Nanobody replacements against a bacterial thioesterase family protein

The target was a bacterial thioesterase family protein: MNRIEAIKNNPSIDVETVIELIDTLYDYHPVDFKNGEVSNAAGTNDITCKLFAFAKLNDFTQEQTLACFGHYYQDVLNTPDADDHQNIRNFMQHSWGGVSFSGTALTEK

The starting binder was a nanobody: EVQLVESGGGLVQAGGSLRLSCAASGSISNSFRMRWYRQAPGKQRELVASIFRNGRTNYVDSVKGRFTISRDNAENTLYLQMNSLKPEDTAVYYCWDLRDIDTSTGYWGQGTQVTVSS

A model of the two together, with the target as the first chain:
Amino acid sequence: MNRIEAIKNNPSIDVETVIELIDTLYDYHPVDFKNGEVSNAAGTNDITCKLFAFAKLNDFTQEQTLACFGHYYQDVLNTPDADDHQNIRNFMQHSWGGVSFSGTALTEK
Amino acid sequence: EVQLVESGGGLVQAGGSLRLSCAASGSISNSFRMRWYRQAPGKQRELVASIFRNGRTNYVDSVKGRFTISRDNAENTLYLQMNSLKPEDTAVYYCWDLRDIDTSTGYWGQGTQVTVSS
Repeated sequence: MNRIEAIKNNPSIDVETVIELIDTLYDYHPVDFKNGEVSNAAGTNDITCKLFAFAKLNDFTQEQTLACFGHYYQDVLNTPDADDHQNIRNFMQHSWGGVSFSGTALTEK
Repeated sequence: EVQLVESGGGLVQAGGSLRLSCAASGSISNSFRMRWYRQAPGKQRELVASIFRNGRTNYVDSVKGRFTISRDNAENTLYLQMNSLKPEDTAVYYCWDLRDIDTSTGYWGQGTQVTVSS
């Protein structure tokens, strides 16, 4: 079974496991990326950059991508008035249509 | 703000052992990733070992089998057990802590000197 497909089908995955897999399969190159109203300069939010790039490259849905954030996503759902985790909050609202990268963040090893 | 204080360094003969500690001023239970780095004189700081919140670890090849990273969340302390030390392990060792996934900027300790004599 493909490890990527296993992640897609696991709504209880933790972000650490996803990042460990990404670092195993890909070389990472920091790039600027936008997500709804959030502009992320290259190198300032590498975990989110890796996760969105990985999810986009492998055709994850919005829900599958949000699940990869694990308890961080649950924390956002439980704190609708907070201003932390703006990339999660913006992706909930704007989905893939709000995401753009300035270049290629992940290349296969 | 998080303060990290390394201890346990010193002078040791080749083949010996040291245990480094990194005491955090706050809880490390939710730290996404903690690491040990080292910097020898005239060289760039390099990664030695990494541990994720879920317990997964990684090591640079030159220390695999000799060094063990671990964390004690109850004591808010990161450890590096260093065995079979070699002169090339001589460096200042730094603790590093990435507290959350919203940033790439982790907190650094001030470092502890390890000197391995032949």

The site combined helical target residues, including Val15, Glu16, Ile19, Ile47, Phe69, His71 and Tyr72, with loops bearing Thr44, Asn45 and His85. The binder met it through Phe32 in CDR1, Phe52, Arg53, Asn54 and Arg56 in CDR2, and Ile101, Asp102 and Ser104 in CDR3. Numbering is sequential along each chain, and every replaced residue is the binder's. All structures and binding outcomes here were computed, not measured.

1. Arg53 to Ser replaced a CDR2 residue that formed a salt bridge with target Glu16 and a hydrogen bond to target His71. In sum, it was a predicted setback. No reliable pose emerged; serine probably lacked the reach and charge to serve those partners.

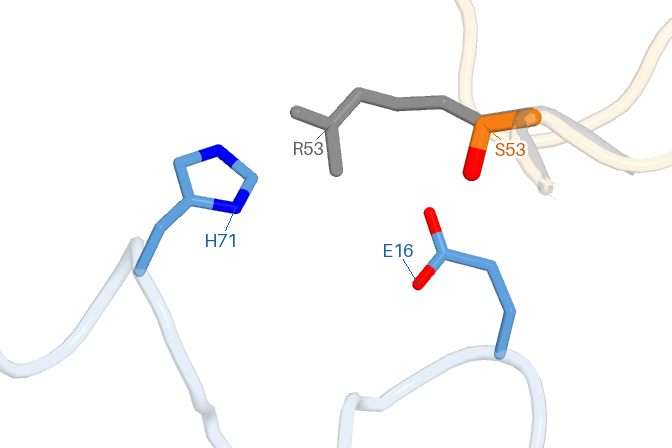
Arg53 to Ser overlaid on the earlier pose, with the old side chain gray, the new one orange, and target Glu16 and His71 blue. The close-ups each come from a single predicted structure, whose polar contacts are dashed; the text goes by what most predictions agree on, which may be fewer bonds.

2. Ile101 to Glu put an acid where CDR3 rested against target Ile47, Phe69 and Tyr72. Predicted binding was on par with that of the current lead, which was retained. Glutamate kept that packing and added hydrogen bonds to target His85 and, through its backbone, target Thr48. Binder Asp102 lost its hydrogen bonds, so gains and losses may have cancelled.

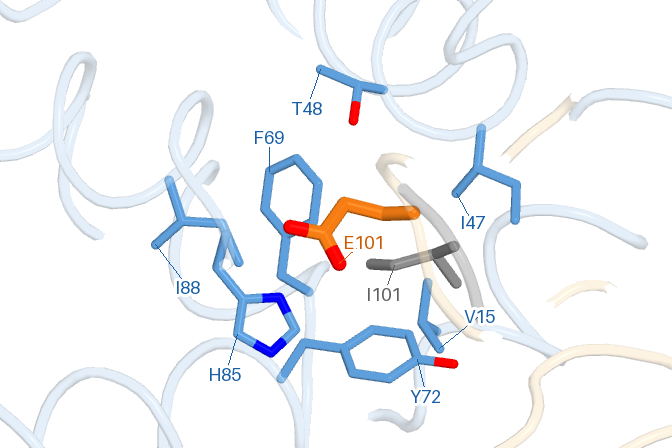
Ile101 to Glu among target Ile47, Thr48, Phe69, Tyr72 and His85.

3. This mutant combined Phe32 to Pro, Arg33 to Tyr, Ile101 to Glu and Thr103 to Ile. Phe32 and Ile101 both lay against target Ile47, while Arg33 and Thr103 only grazed the target. Introduced into the current lead, the set produced a predicted loss in binding. The binder could not be placed with confidence. Since Glu101 alone was tolerated, suspicion fell on the other replacements or their combination.

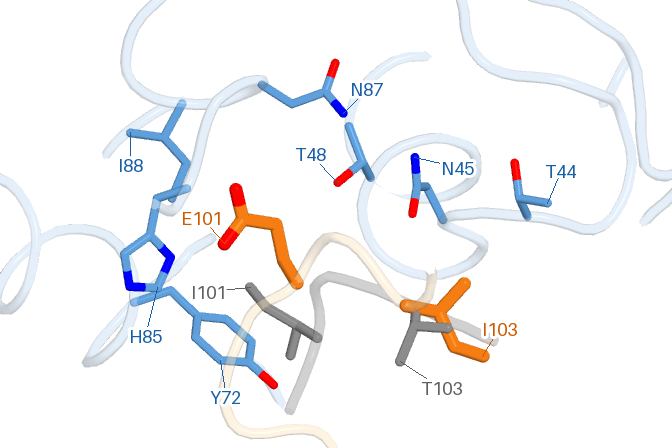
Ile101 to Glu and Thr103 to Ile near target Thr44, Asn45, Tyr72 and His85.

4. Phe32 to Leu removed the CDR1 ring lying across target Val15, Glu16, Ile19 and Ile47. The computed result was a setback. The pose became uncertain, suggesting that this patch needed the broad ring, beyond mere hydrophobicity.

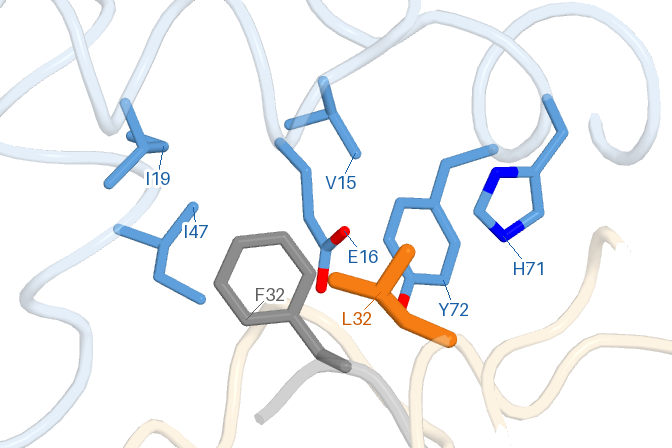
Phe32 to Leu beside target Val15, Glu16, Ile19 and Ile47.

5. Leu98 to Ile altered a CDR3 residue with no persistent target contact. Modelled binding was worse than that of the current lead, with no dependable pose. Contacts did not explain this, though branching nearer the backbone might have disturbed the loop.

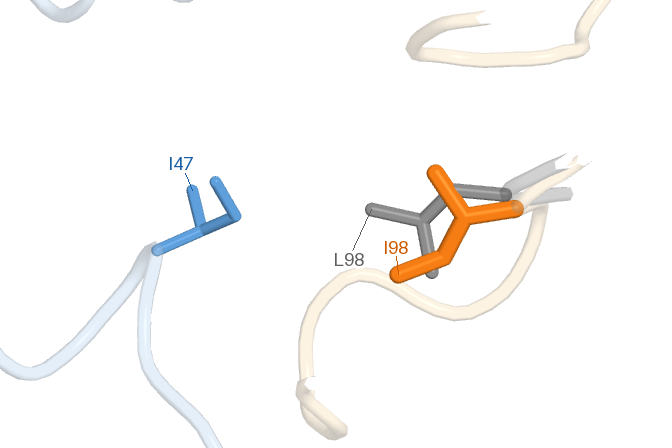
Leu98 to Ile overlaid on the earlier pose, near target Ile47.

6. Phe32 to Leu and Ile101 to Val shrank both hydrophobic side chains that met target Ile47. Together they produced a predicted loss in binding. No clear pose was found. Leu32 had already scored poorly alone, so valine's share could not be separated.

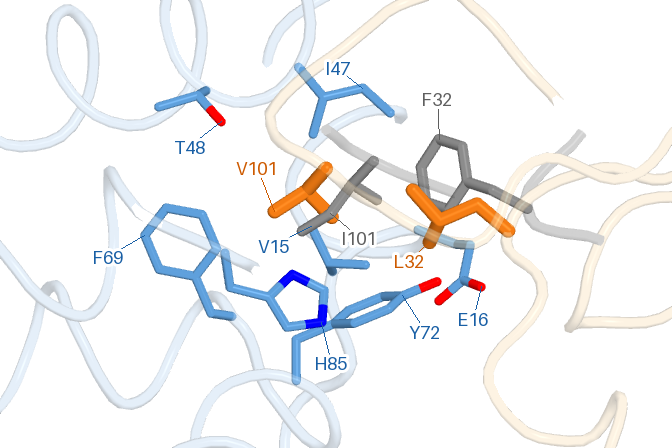
Ile101 to Val and Phe32 to Leu near target Val15, Ile47, Phe69 and Tyr72.

7. Arg53 to Asn exchanged the partner of target Glu16 and His71 for a neutral amide. The prediction amounted to a setback. The complex was poorly defined; as with serine, a short polar group apparently could not stand in for a long cation.

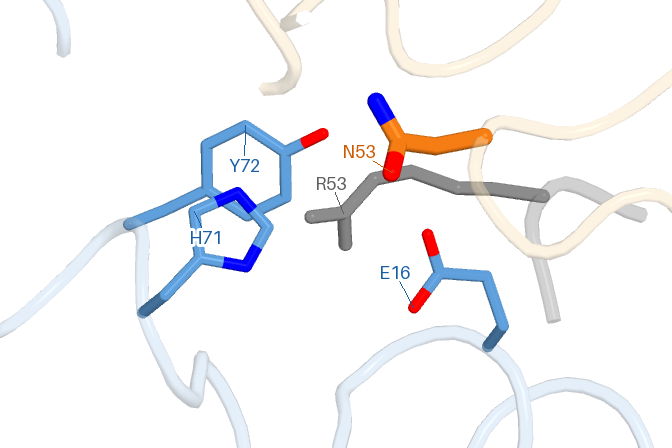
Arg53 to Asn beside target Glu16, His71 and Tyr72.

8. Asn54 to Glu came with Leu98 to Ile, Asp100 to Leu and Asp102 to Ser. Asn54 had touched target Glu16, Asp100 had brushed target Tyr72 and His85, and Asp102 had hydrogen bonded to target Asn45 and His85. Expected binding fell below that of the current lead, and the pose was unresolved. Repulsion from target Glu16 was plausible, but Ile98 alone might have sufficed.

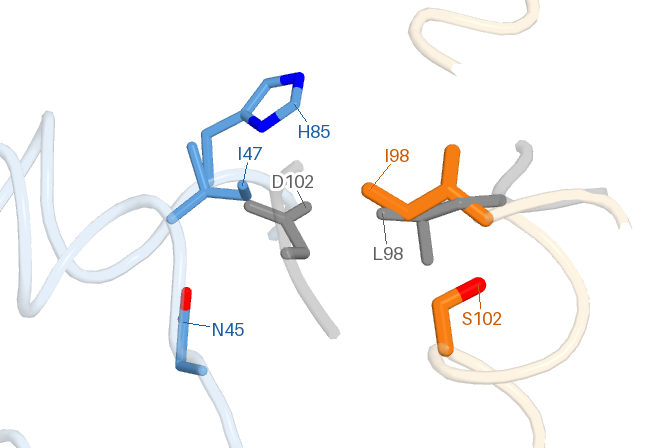
Asp102 to Ser and Leu98 to Ile overlaid on the earlier pose, near target Asn45, Ile47 and His85.

9. Asp100 to Ser and Asp102 to Glu changed two acids near target His85, which the first skimmed and the second hydrogen bonded. In the current lead, the pair produced a computed loss in binding. Without a trustworthy pose, neither replacement could be singled out.

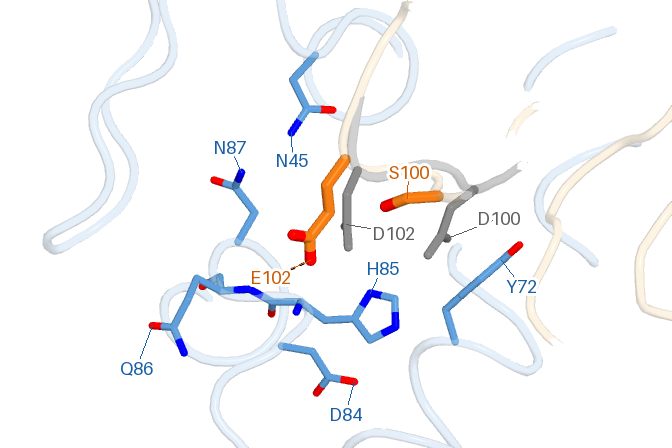
Asp102 to Glu and Asp100 to Ser near target Asn45, Tyr72 and His85.

10. Leu98 to Ile, Ile101 to Leu, Asp102 to Leu and Thr103 to Ser rewrote the CDR3 stretch facing target Asn45, Ile47, Phe69, Tyr72 and His85. Overall, this was a predicted setback. Placement was unreliable. Leu102 could not reproduce aspartate's side-chain hydrogen bonding, which may have added to the cost of Ile98.

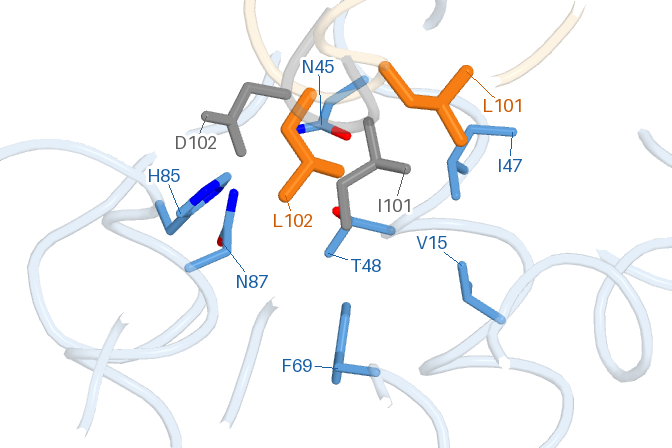
Asp102 to Leu and Ile101 to Leu overlaid on the earlier pose, near target Asn45, Ile47, Phe69 and His85.

11. Asp100 to Ser and Thr103 to Ser changed residues in glancing contact, the former with target Tyr72 and His85, the latter with target Thr44 and Asn45. Predicted binding was weaker than that of the current lead, with no settled pose. Such light contacts explained little; the loop's preferred shape may have shifted.

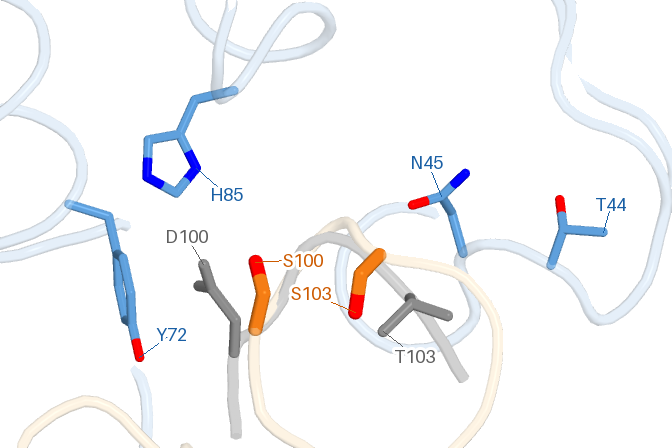
Thr103 to Ser and Asp100 to Ser near target Thr44, Asn45, Tyr72 and His85.

12. Phe32 to Pro and Arg56 to Leu replaced the ring over target Val15 and Ile19 and the CDR2 residue against target Glu20. They produced a modelled loss in binding. No convincing pose remained. Losing the ring was a likely cause, given the Leu32 result, although Leu56 was not tested separately.

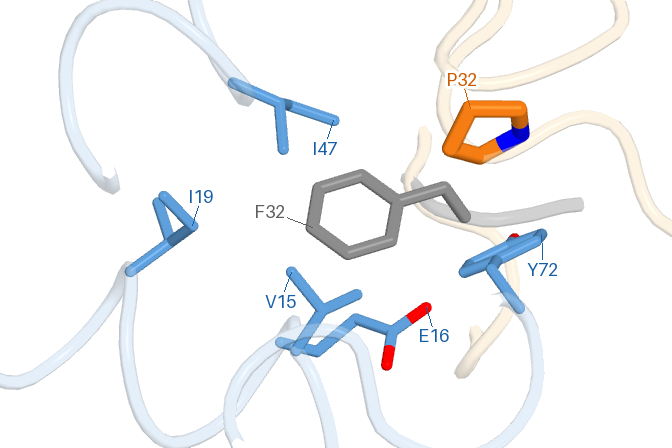
Phe32 to Pro beside target Val15, Glu16, Ile19 and Ile47.

13. Arg56 to Ile was paired with Thr103 to Ser. Arg56 had leaned on target Glu20 without a salt bridge, and Thr103 had grazed target Thr44 and Asn45. The outcome was a predicted improvement, and this mutant became the current lead. Ile56 settled against target Glu16 and Thr17, while Ser103 just reached target Thr44. A compact hydrophobic group may have suited that helix surface, but neither replacement was isolated.

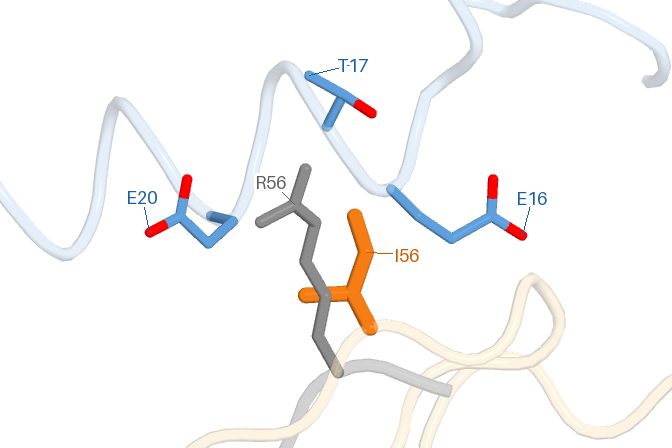
Arg56 to Ile beside target Glu16, Thr17 and Glu20.

14. Phe32 to Leu, Arg53 to Glu, Ile56 to Thr and Asp100 to Leu changed three residues touching target Glu16 and one skimming target Tyr72 and His85. Computed binding was far worse than that of the current lead. The pose was indeterminate. Besides removing the ring, the mutant probably turned the salt bridge with target Glu16 into a repulsion.

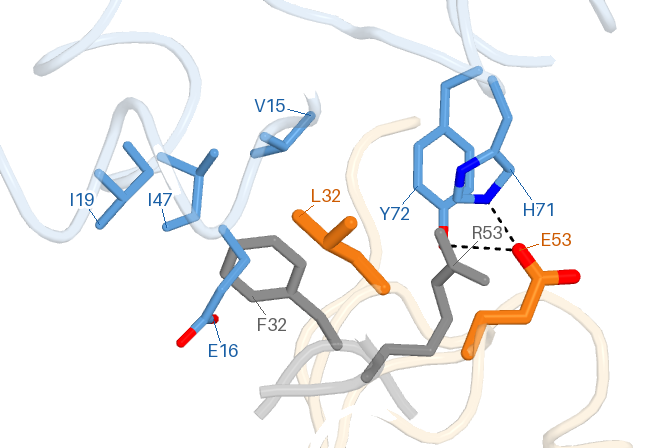
Phe32 to Leu and Arg53 to Glu near target Val15, Glu16, Ile19 and His71.

15. Phe32 to His, Arg53 to Ile, Asp100 to Asn and Ile101 to Leu altered the packing around target Ile47 and Tyr72 and the link to target Glu16 and His71. Introduced into the current lead, they produced a large predicted loss in binding. No firm pose emerged. A more polar ring and a missing positive charge could both have contributed.

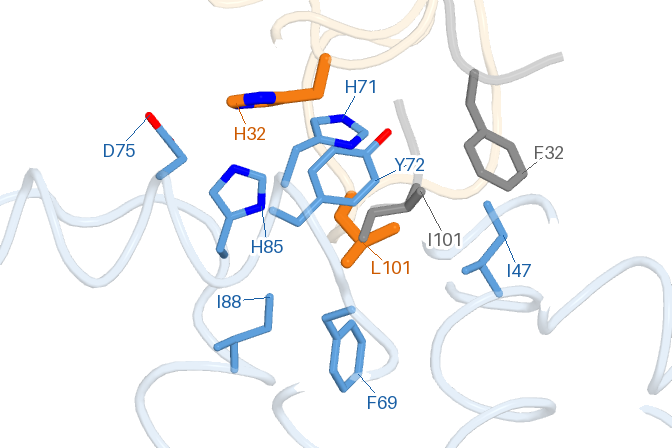
Ile101 to Leu and Phe32 to His near target Ile47, Phe69, His71 and Tyr72.

16. Arg53 to Leu, Leu98 to Ile, Ile101 to Phe and Asp102 to His replaced the partners of target Glu16 and His85 and two neighbours of target Ile47. In sum, this was a large predicted setback. The binder's position was uncertain. The salt bridge was no longer possible, and Phe101 might have crowded its patch.

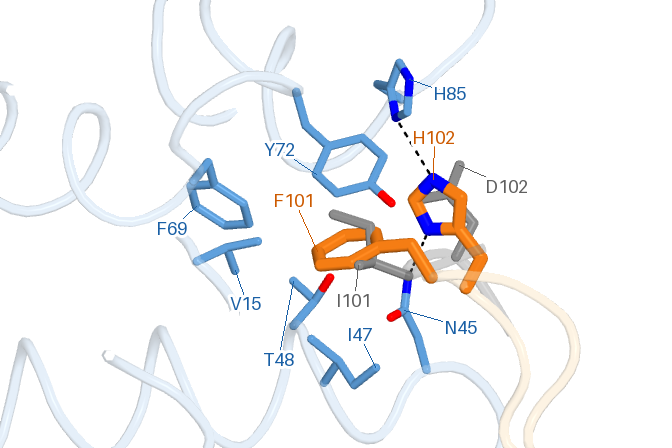
Ile101 to Phe and Asp102 to His near target Ile47, Phe69, Tyr72 and His85.

17. Asp102 to Glu lengthened the acid that hydrogen bonded to both the backbone and side chain of target His85. Predicted binding was far better than that of the current lead, which this mutant replaced. Glu102 kept the side-chain bond and packing but gave up the backbone bond. Binder Asn54 gained a hydrogen bond to target Thr17, binder Arg53 and Asp100 packed against target Glu16 and Tyr72 respectively, and binder Ser104 released target Asp46. The extra methylene may have let the whole binder reseat. Its different showing in mutant 9 suggested a dependence on the accompanying residues.

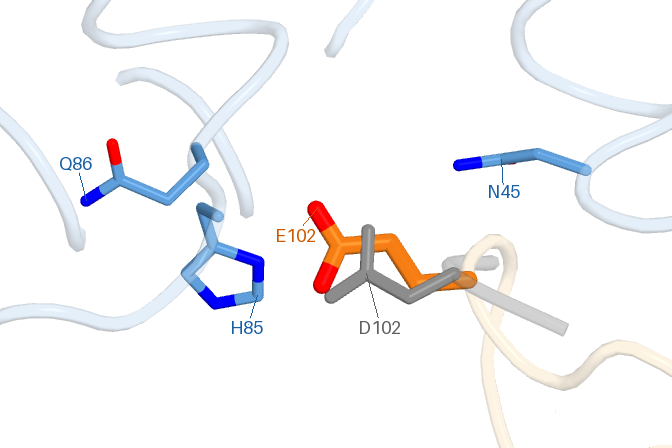
Asp102 to Glu beside target Asn45, His85 and Gln86.

18. Ser29 to Ala, Asp100 to Ser, Ser104 to His and Gly106 to Ala came together. Asp100 had rested on target Tyr72 and Ser104 on target Thr44; the others had no lasting contact. The set produced a predicted gain in binding and was kept. His104 stayed against target Thr44, Ser100 only brushed target Tyr72, and neither alanine engaged the target. Contacts did not explain the gain, though the loops may have been steadied.

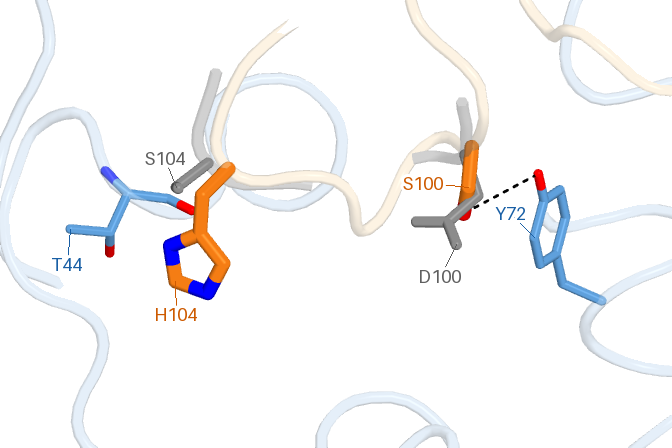
Ser104 to His and Asp100 to Ser near target Thr44 and Tyr72.

The best design was mutant 18, carrying Ala29, Ile56, Ser100, Glu102, Ser103, His104 and Ala106: EVQLVESGGGLVQAGGSLRLSCAASGSIANSFRMRWYRQAPGKQRELVASIFRNGITNYVDSVKGRFTISRDNAENTLYLQMNSLKPEDTAVYYCWDLRSIESHTAYWGQGTQVTVSS

It was predicted to bind far better than the starting nanobody, with a confidently modelled interface. Binder Ile56 now lay against target Glu20, and binder Asn54 hydrogen bonded to target Asp14 and Thr17. Binder Arg33 formed a salt bridge with target Asp23, although it sat near the like charge of target Lys50.

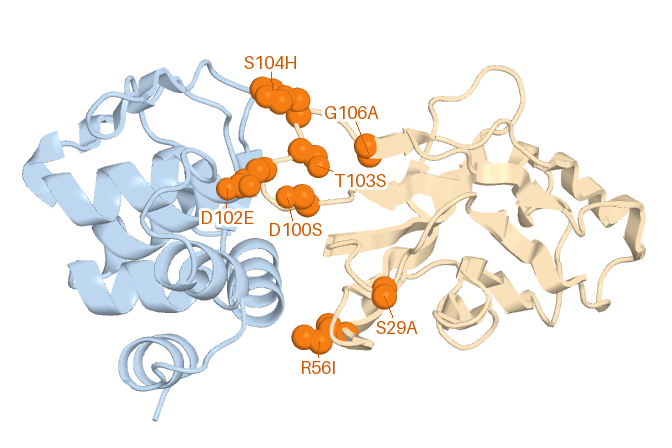
The final complex, with the target pale blue, the binder pale orange, and side chains differing from the start as orange spheres.

For this target, the predictions favored a broad hydrophobic ring at binder position 32, covering target Val15, Ile19 and Ile47, and a long cation at 53 to pair with target Glu16. They favored a side chain at 101 that packed against target Ile47, Phe69 and Tyr72, which isoleucine and glutamate both managed. At 102, facing target His85, glutamate gave the only gain traceable to a single replacement, in a binder already carrying Ile56 and Ser103. Those two, like Ala29, Ser100, His104 and Ala106, were supported only in combination. The predictions argued against removing the Phe32 ring, swapping Arg53 for a short neutral residue, or assuming that Leu98 was free to change because it made so little contact.